Researcher: The target is archaeal DNA-directed RNA polymerase subunit Rpo4: MSEKAIVEVKPITMYEAKKILSEAITEIGEPLYGQKICLDYLNKFAKLSPEEGKKIVEKVLEVNDKIRPEVAVKVSDLLPMDEEDVKIIFAKERVILDREEINMIVEICALYLR

The starting design is an 86-residue minibinder: NSLPPTYYAIKLKMPITDDIIDEVVAAAARILDAEGVDDEEERERILRDVREDLLLMRRARRRRGEDDDDAELYVVVPAASARRRQ

Modelled complex:
Amino acid sequence: MSEKAIVEVKPITMYEAKKILSEAITEIGEPLYGQKICLDYLNKFAKLSPEEGKKIVEKVLEVNDKIRPEVAVKVSDLLPMDEEDVKIIFAKERVILDREEINMIVEICALYLR
Amino acid sequence: NSLPPTYYAIKLKMPITDDIIDEVVAAAARILDAEGVDDEEERERILRDVREDLLLMRRARRRRGEDDDDAELYVVVPAASARRRQ
């Protein structure tokens, strides 16, 4: 019976994904086809640092304790600009955010919009 | 799913054995199931990329004599098919 190998499985922001993929490509010397496609996308759209993305996720999770980490990551990746964008992100979620909570999320994201 | 992909990190211990590679590919498959990645062609491509990434990392580390290093190793799984539908 093999020793448990997997330490952690977690959702990450696109900004952290960009960092990890870049480091992996440096280690192996050349990208796999799928890594190249993924990194090309991330280079174009991942404008924040991993630290900024992590901060957004932390702040969003503090808004309501029923927000799933996967959804907080999507908020960080998408940076919703208004209430309608937030509602779209949360459309399939069981948590129901009130107007104040939705506005808090918009305000958090507004700090990082470029 | 109309939203962009969600990325997952799988953190694993060294050394990268064949059993560990199988476990990581299985974990990636479960992530894709949970995220509703239904396109079988895209699903197979993602899982193959995960396996090949681990094989190449293992080869690179063995060439450098670092296969027994206790350093952290992460694999990224993109959990959506939108990229490949383009």
């Amino acid at each position: 019976m093999s020793e448990k190998a997997i330490v952690e499985v977690k959702p990450i922001t696109m900004y952290e994904a960009k960092k990890i993929l870049s480091e992996a490509i440096t280690e192996i010397g050349e990208p796999l086809y799928g890594q190249k496609i993924c990194l090309d996308y991330l280079n174009k759209f991942a404008k924040l640092s991993p630290e900024e993305g992590k901060k957004i996720v932390e702040k969003v999770l503090e808004v309501n304790d029923k927000i799933r980490p996967e959804v907080a990551v999507k908020v960080s990746d998408l940076l919703p600009m208004d209430e309608e964008d937030v509602k779209i992100i949360f459309a399939k979620e069981r948590v129901i955010l009130d107007r104040e909570e939705i506005n808090m999320i918009v305000e958090i994201c507004a700090l990082y919009l470029r | 799913n109309s939203l962009p992909p969600t990325y997952y990190a799988i953190k694993l211990k060294m050394p990268i054995t064949d059993d560990i590679i199988d476990e990581v590919v299985a974990a990636a498959a479960r992530i894709l199931d949970a995220e509703g990645v239904d396109d079988e062609e895209e699903r197979e491509r993602i899982l193959r990329d995960v396996r090949e990434d681990l094989l190449l990392m293992r080869r690179a580390r063995r060439r450098r004599g670092e296969d027994d290093d206790d350093a952290e190793l992460y694999v990224v799984v993109p959990a959506a098919s939108a990229r490949r539908r383009q």

How does it sit?

Modeller: Every structure and binding effect here is computed rather than measured. The binder's first strand, from Tyr7 to Lys13, forms backbone hydrogen bonds along the target's Ala5 to Ile12, with its first helix alongside. Its second helix meets the target between Ala24 and Gln35, and its second strand covers target Ala17, Ile20 and Leu21.

Researcher: Binder Lys11 pairs through its backbone with target Val7 and Glu8. Does K11F cost us any binding?

Modeller: Yes, predicted binding is lost. Phenylalanine keeps the pairing and lies against both residues, but a positive charge may suit the acidic target Glu8 better. The starting design remains the parent sequence.

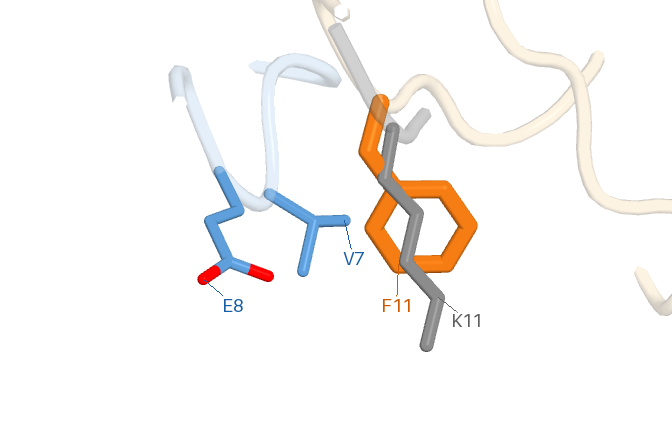
K11F is shown with the old side chain in gray, the new one in orange, and target Val7 and Glu8 in blue. Dashes in these pictures mark polar contacts in a single prediction; the discussion ignores those that don't recur across predictions.

Researcher: Binder Leu3 grazes target Leu78, and binder Leu56 rests on target Ile28 and Leu32. Rate L3V with L56I: helps, hurts or neutral?

Modeller: Neutral, as predicted. Valine finds no lasting contact, while isoleucine keeps leucine's partners, probably an equivalent nonpolar fit. Neither is kept.

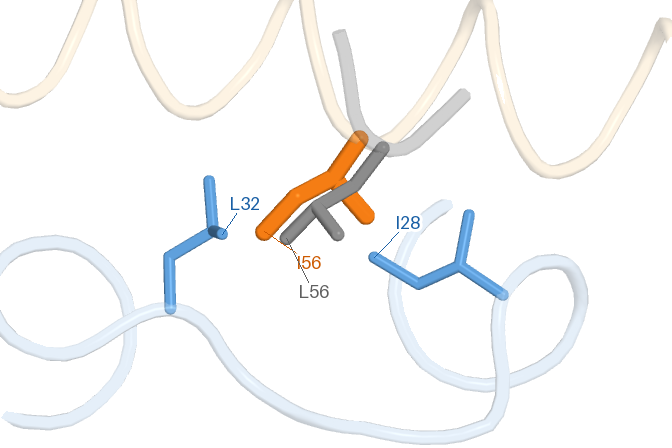
L56I is shown with target Ile28 and Leu32.

Researcher: Binder Tyr7 sits among target Ile12, Met14, Ala17, Cys38 and Leu42, while binder Leu12 skims target Ala5 to Val7. Is binding worse or better with Y7F and L12F?

Modeller: Better, by prediction, and both enter the parent sequence. Binder Phe7 keeps its neighbours and adds target Tyr41, while binder Phe12 stays marginal. Either could improve nonpolar packing, but this variant cannot separate them.

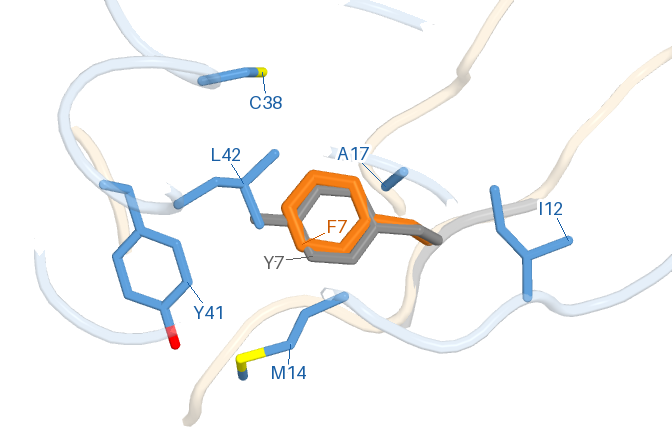
Y7F is shown with target Ile12, Met14, Ala17, Cys38, Tyr41 and Leu42.

Researcher: Binder Thr6, in a loop, brushes target Lys74. After T6S, does the binder attach better?

Modeller: No, it is predicted to attach about as before. Serine makes the same faint contact, so the methyl group seems to add little. Threonine stays.

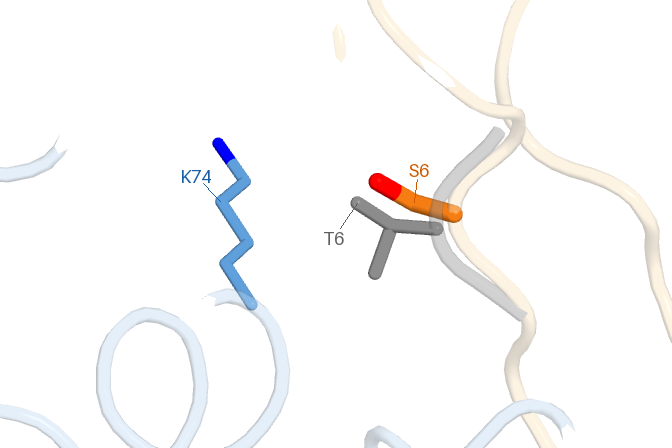
T6S is shown with target Lys74.

Researcher: Binder Pro5 just reaches target Tyr41, and binder Tyr8 lies against target Lys10, Pro11 and Glu70. Good or bad for binding: P5L with Y8L?

Modeller: Bad, in the prediction, so both are dropped. Binder Leu5 gains a backbone hydrogen bond to target Tyr41, but binder Leu8 misses target Glu70. Losing the ring's reach or proline's stiffness could be responsible.

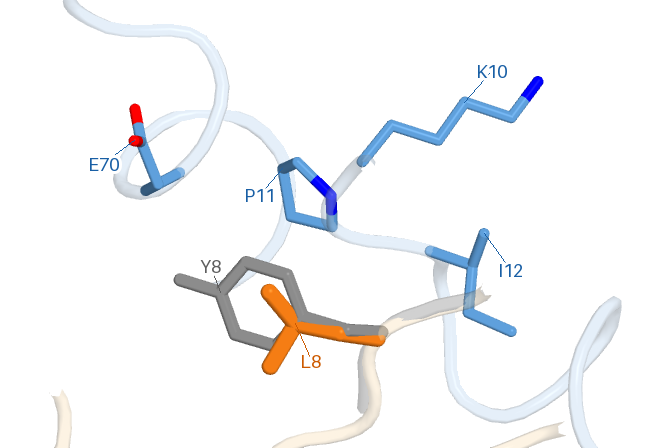
Y8L is shown with target Lys10, Pro11, Ile12 and Glu70.

Researcher: Binder Asp53, on the second helix, currently leans on target Leu32 and Gln35. Does D53T cost us anything?

Modeller: No, it gains predicted binding and joins the parent sequence. Threonine hydrogen-bonds to target Gln35, and binder Pro4 and Thr6 gain hydrogen bonds to target Lys74, although some nonpolar contacts disappear. Aspartate also bonds to that glutamine in the starting design, so the advantage may lie in bonding without bringing a charge against a partly nonpolar surface.

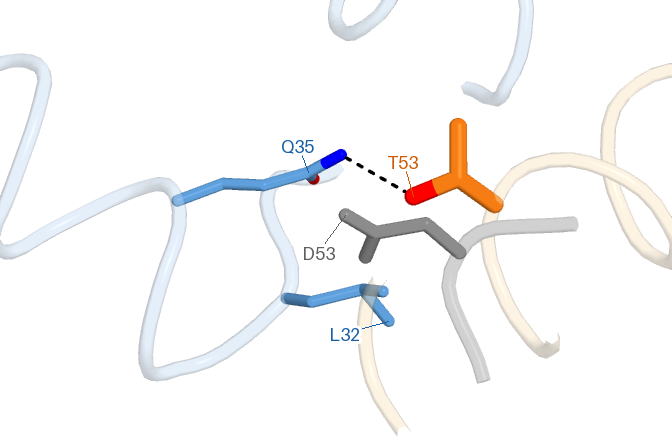
D53T is shown with target Leu32 and Gln35.

Researcher: Binder Tyr74, on the second strand, covers target Ile20. Does Y74F help, hurt or come out neutral?

Modeller: It is predicted to be neutral. Phenylalanine covers the same residue, suggesting the hydroxyl is dispensable. The parent sequence stands.

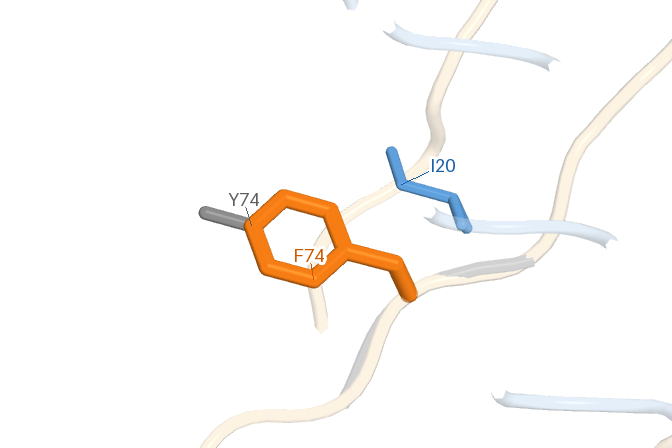
Y74F is shown with target Ile20.

Researcher: Binder Leu3 skims target Lys74 and Leu78, and binder Arg64 forms a salt bridge with target Glu27. Is binding worse or better with L3W and R64E?

Modeller: Neither; modelled binding is about unchanged. Tryptophan only grazes target Leu78, and glutamate loses the bridge, which may be too exposed to matter much. Neither is adopted.

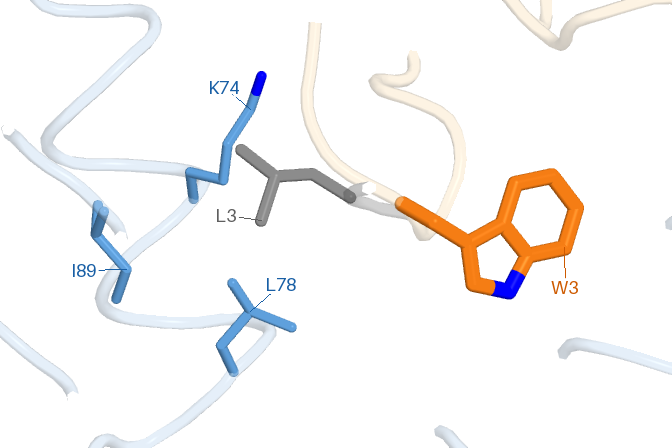
L3W is shown with target Lys74, Leu78 and Ile89.

Researcher: Binder Phe7 now contacts target Ile12, Met14, Ala17, Tyr41 and Leu42. After the reversal F7Y, does the binder attach better?

Modeller: No, about as before in the prediction, so phenylalanine stays. Tyrosine trades target Tyr41 for Cys38, and either ring seems to fit. That points toward L12F as the source of the earlier gain, though its faint contacts do not explain why.

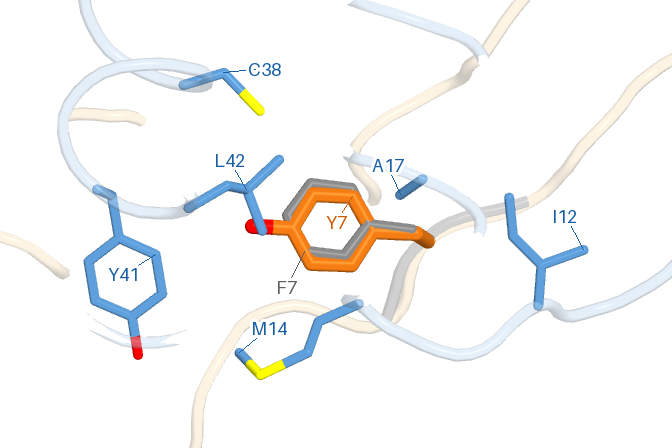
F7Y is shown with target Ile12, Met14, Ala17, Cys38, Tyr41 and Leu42.

Researcher: Binder Glu52, on the second helix, hardly meets target Leu32. Good or bad: E52R?

Modeller: Neither, for predicted binding. Arginine is equally peripheral, so charge probably matters little here. Glutamate stays.

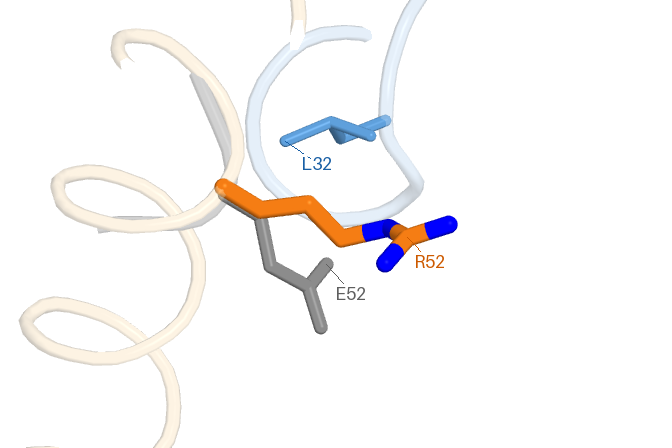
E52R is shown with target Leu32.

Researcher: Binder Ile20, Asp49 and Tyr74 touch target Ala5, Leu32 and Ile20 respectively, while binder Arg85, in the tail, has no stable partner. Do I20V, D49E, Y74F and R85L together cost us anything?

Modeller: No, computed binding improves, and all four enter the parent sequence. Binder Val20 and Phe74 keep the same partners. The longer binder Glu49 adds a hydrogen bond to the backbone of target Gly34, and binder Leu85 settles onto target Ile37, Cys38 and Tyr41. That bond and the added nonpolar burial are plausible causes, but neither is tested alone.

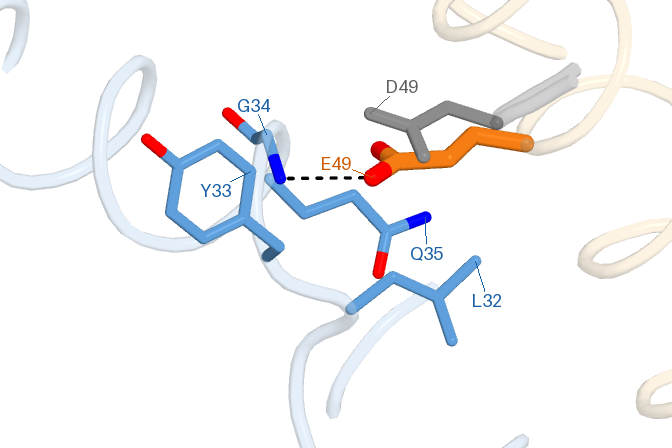
D49E is shown with target Leu32, Tyr33, Gly34 and Gln35.

Researcher: Binder Leu3 now meets target Lys74 and Ile89, and binder Val76 covers target Ala17, Ile20 and Leu21. Rate L3M with V76A: helps, hurts or neutral?

Modeller: Neutral, as modelled. Methionine adds target Leu78, while alanine retains only target Ile20. A gain might offset a loss, or both may be minor. Neither is kept.

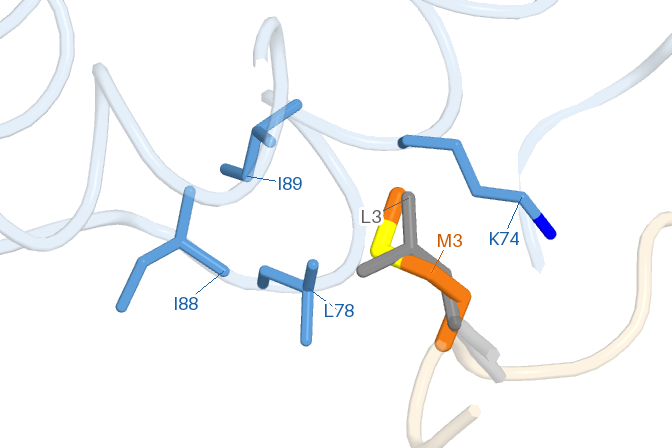
L3M is shown with target Lys74, Leu78, Ile88 and Ile89.

Researcher: Binder Pro4 rests on target Leu78 and hydrogen-bonds to target Lys74, while binder Glu52 now lies against target Leu32. Is binding worse or better with P4M and E52R?

Modeller: Neither; predicted binding is much the same, and the parent sequence stands. Both positions keep their partners and methionine adds target Asp77, but binder Leu3 loses its packing. The hydrogen bond uses the binder's backbone, which probably explains its survival.

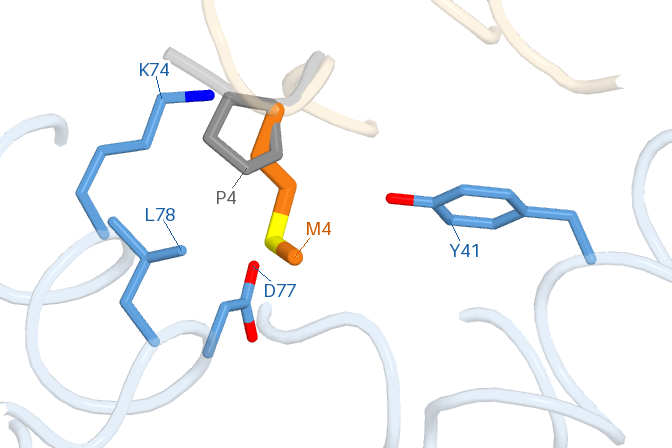
P4M is shown with target Tyr41, Lys74, Asp77 and Leu78.

Researcher: Binder Pro5, Glu49 and Thr53 hydrogen-bond to target Lys74, Gly34 and Gln35 respectively, and binder Phe12 skims target Ala5 to Val7. After P5A, F12Y, E49S and T53I, does the binder attach better?

Modeller: No, it is predicted to attach less well, and the variant is dropped. Those hydrogen bonds vanish: alanine and serine make only glancing contact, and isoleucine lies against target Leu32 and Gln35 without a hydroxyl. Tyrosine remains marginal. The lost bonds are a likely cause, but no single mutation can be blamed.

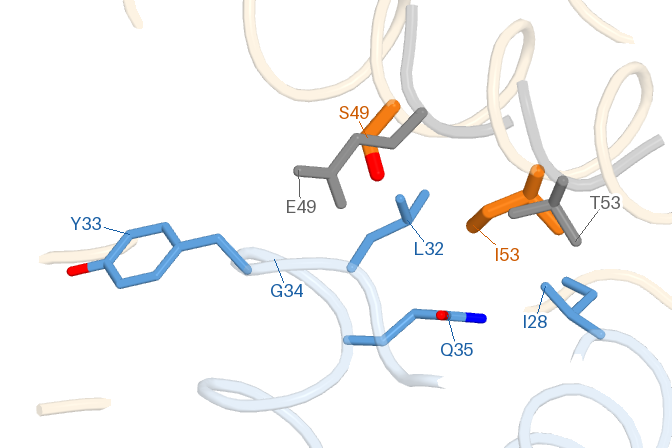
T53I and E49S are shown with target Ile28, Leu32, Tyr33, Gly34 and Gln35.

Researcher: Binder Arg64 still pairs with target Glu27. Good or bad: R64H?

Modeller: Neither good nor bad in the prediction. Histidine holds no lasting contact, again suggesting this salt bridge is expendable. Arginine stays.

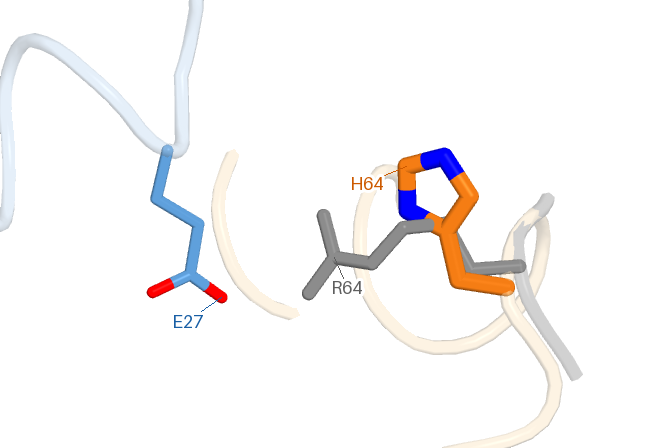
R64H is shown with target Glu27.

Researcher: Binder Glu23 hydrogen-bonds to the backbone of target Ala5, binder Arg45 touches target Tyr33, and binder Met14 and Ala80 lack steady partners. Do M14P, E23A, R45E and A80G cost us anything?

Modeller: No cost; predicted binding holds. Binder Ala23 nestles against target Ser2 and Ile6, while the other new residues make no stable contact. Binder Lys11 gains a salt bridge with target Glu8, perhaps offsetting the losses. The parent sequence stands.

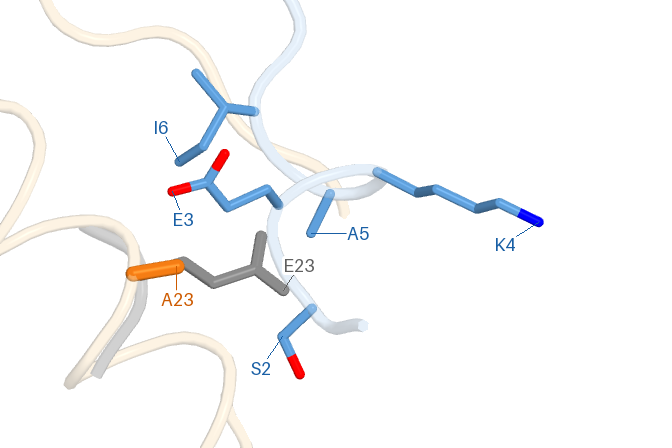
E23A is shown with target Ser2, Glu3, Lys4, Ala5 and Ile6.

Researcher: Binder Phe12 remains marginal, and binder Lys13 pairs with the backbone of target Ala5 and touches target Val7. Binder Ile31 meets target Val9, and binder Leu85 covers target Ile37, Cys38 and Tyr41. Rate F12Y, K13V, I31L and L85M together.

Modeller: Neutral, by prediction, and none is kept. Tyrosine stays peripheral, valine keeps the pairing but shifts onto target Ala5, leucine retains target Val9, and methionine loses target Ile37. Preserving the backbone bond and most nonpolar contact may be enough.

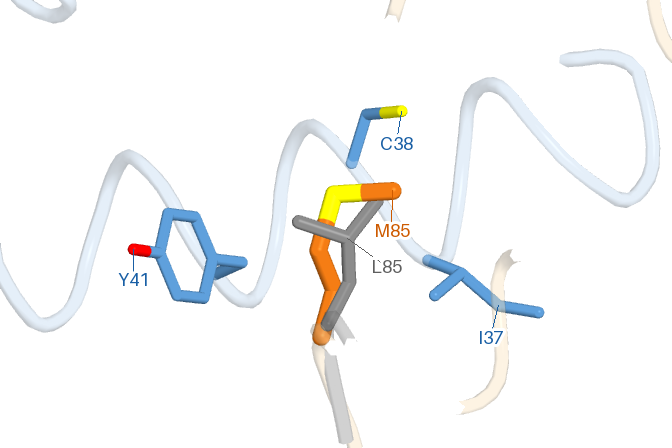
L85M is shown with target Ile37, Cys38 and Tyr41.

Researcher: Which design is best overall?

Modeller: The one carrying Y7F, L12F, I20V, D49E, D53T, Y74F and R85L. It is predicted to bind far better than the start, with a confidently modelled interface: NSLPPTFYAIKFKMPITDDVIDEVVAAAARILDAEGVDDEEERERILREVRETLLLMRRARRRRGEDDDDAELFVVVPAASARRLQ

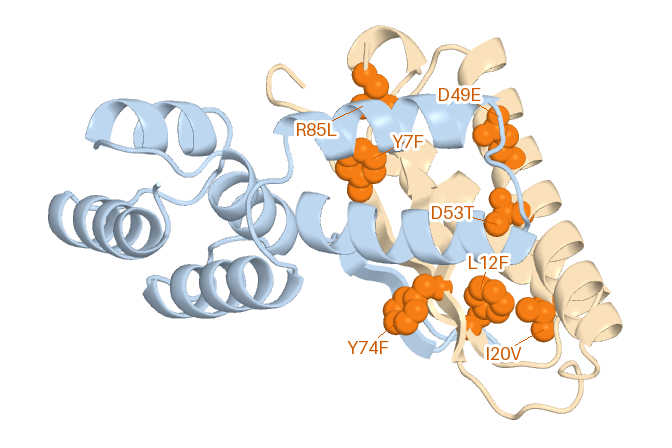
The final complex shows the target in pale blue and the binder in pale orange, with side chains that differ from the start as orange spheres.

Researcher: What does this target want from a binder?

Modeller: The predictions favor a strand paired along target Ala5 to Ile12, with phenylalanine or tyrosine at binder position 7, lysine at 11, and probably aromatic residues at 8 and 12. On the second helix, they favor an uncharged hydrogen-bonding threonine at 53, facing target Gln35. Glutamate at 49, reaching target Gly34, and a nonpolar residue at 85, near target Cys38 and Tyr41, also look useful, though that evidence comes from combined mutations. Binder positions 3, 52 and 64 appear tolerant, and either ring serves at 74.

The predictions disfavor phenylalanine at binder position 11, replacing binder Pro5 and Tyr8 together with leucines, and stripping the hydrogen bonds from binder positions 5, 49 and 53 at once.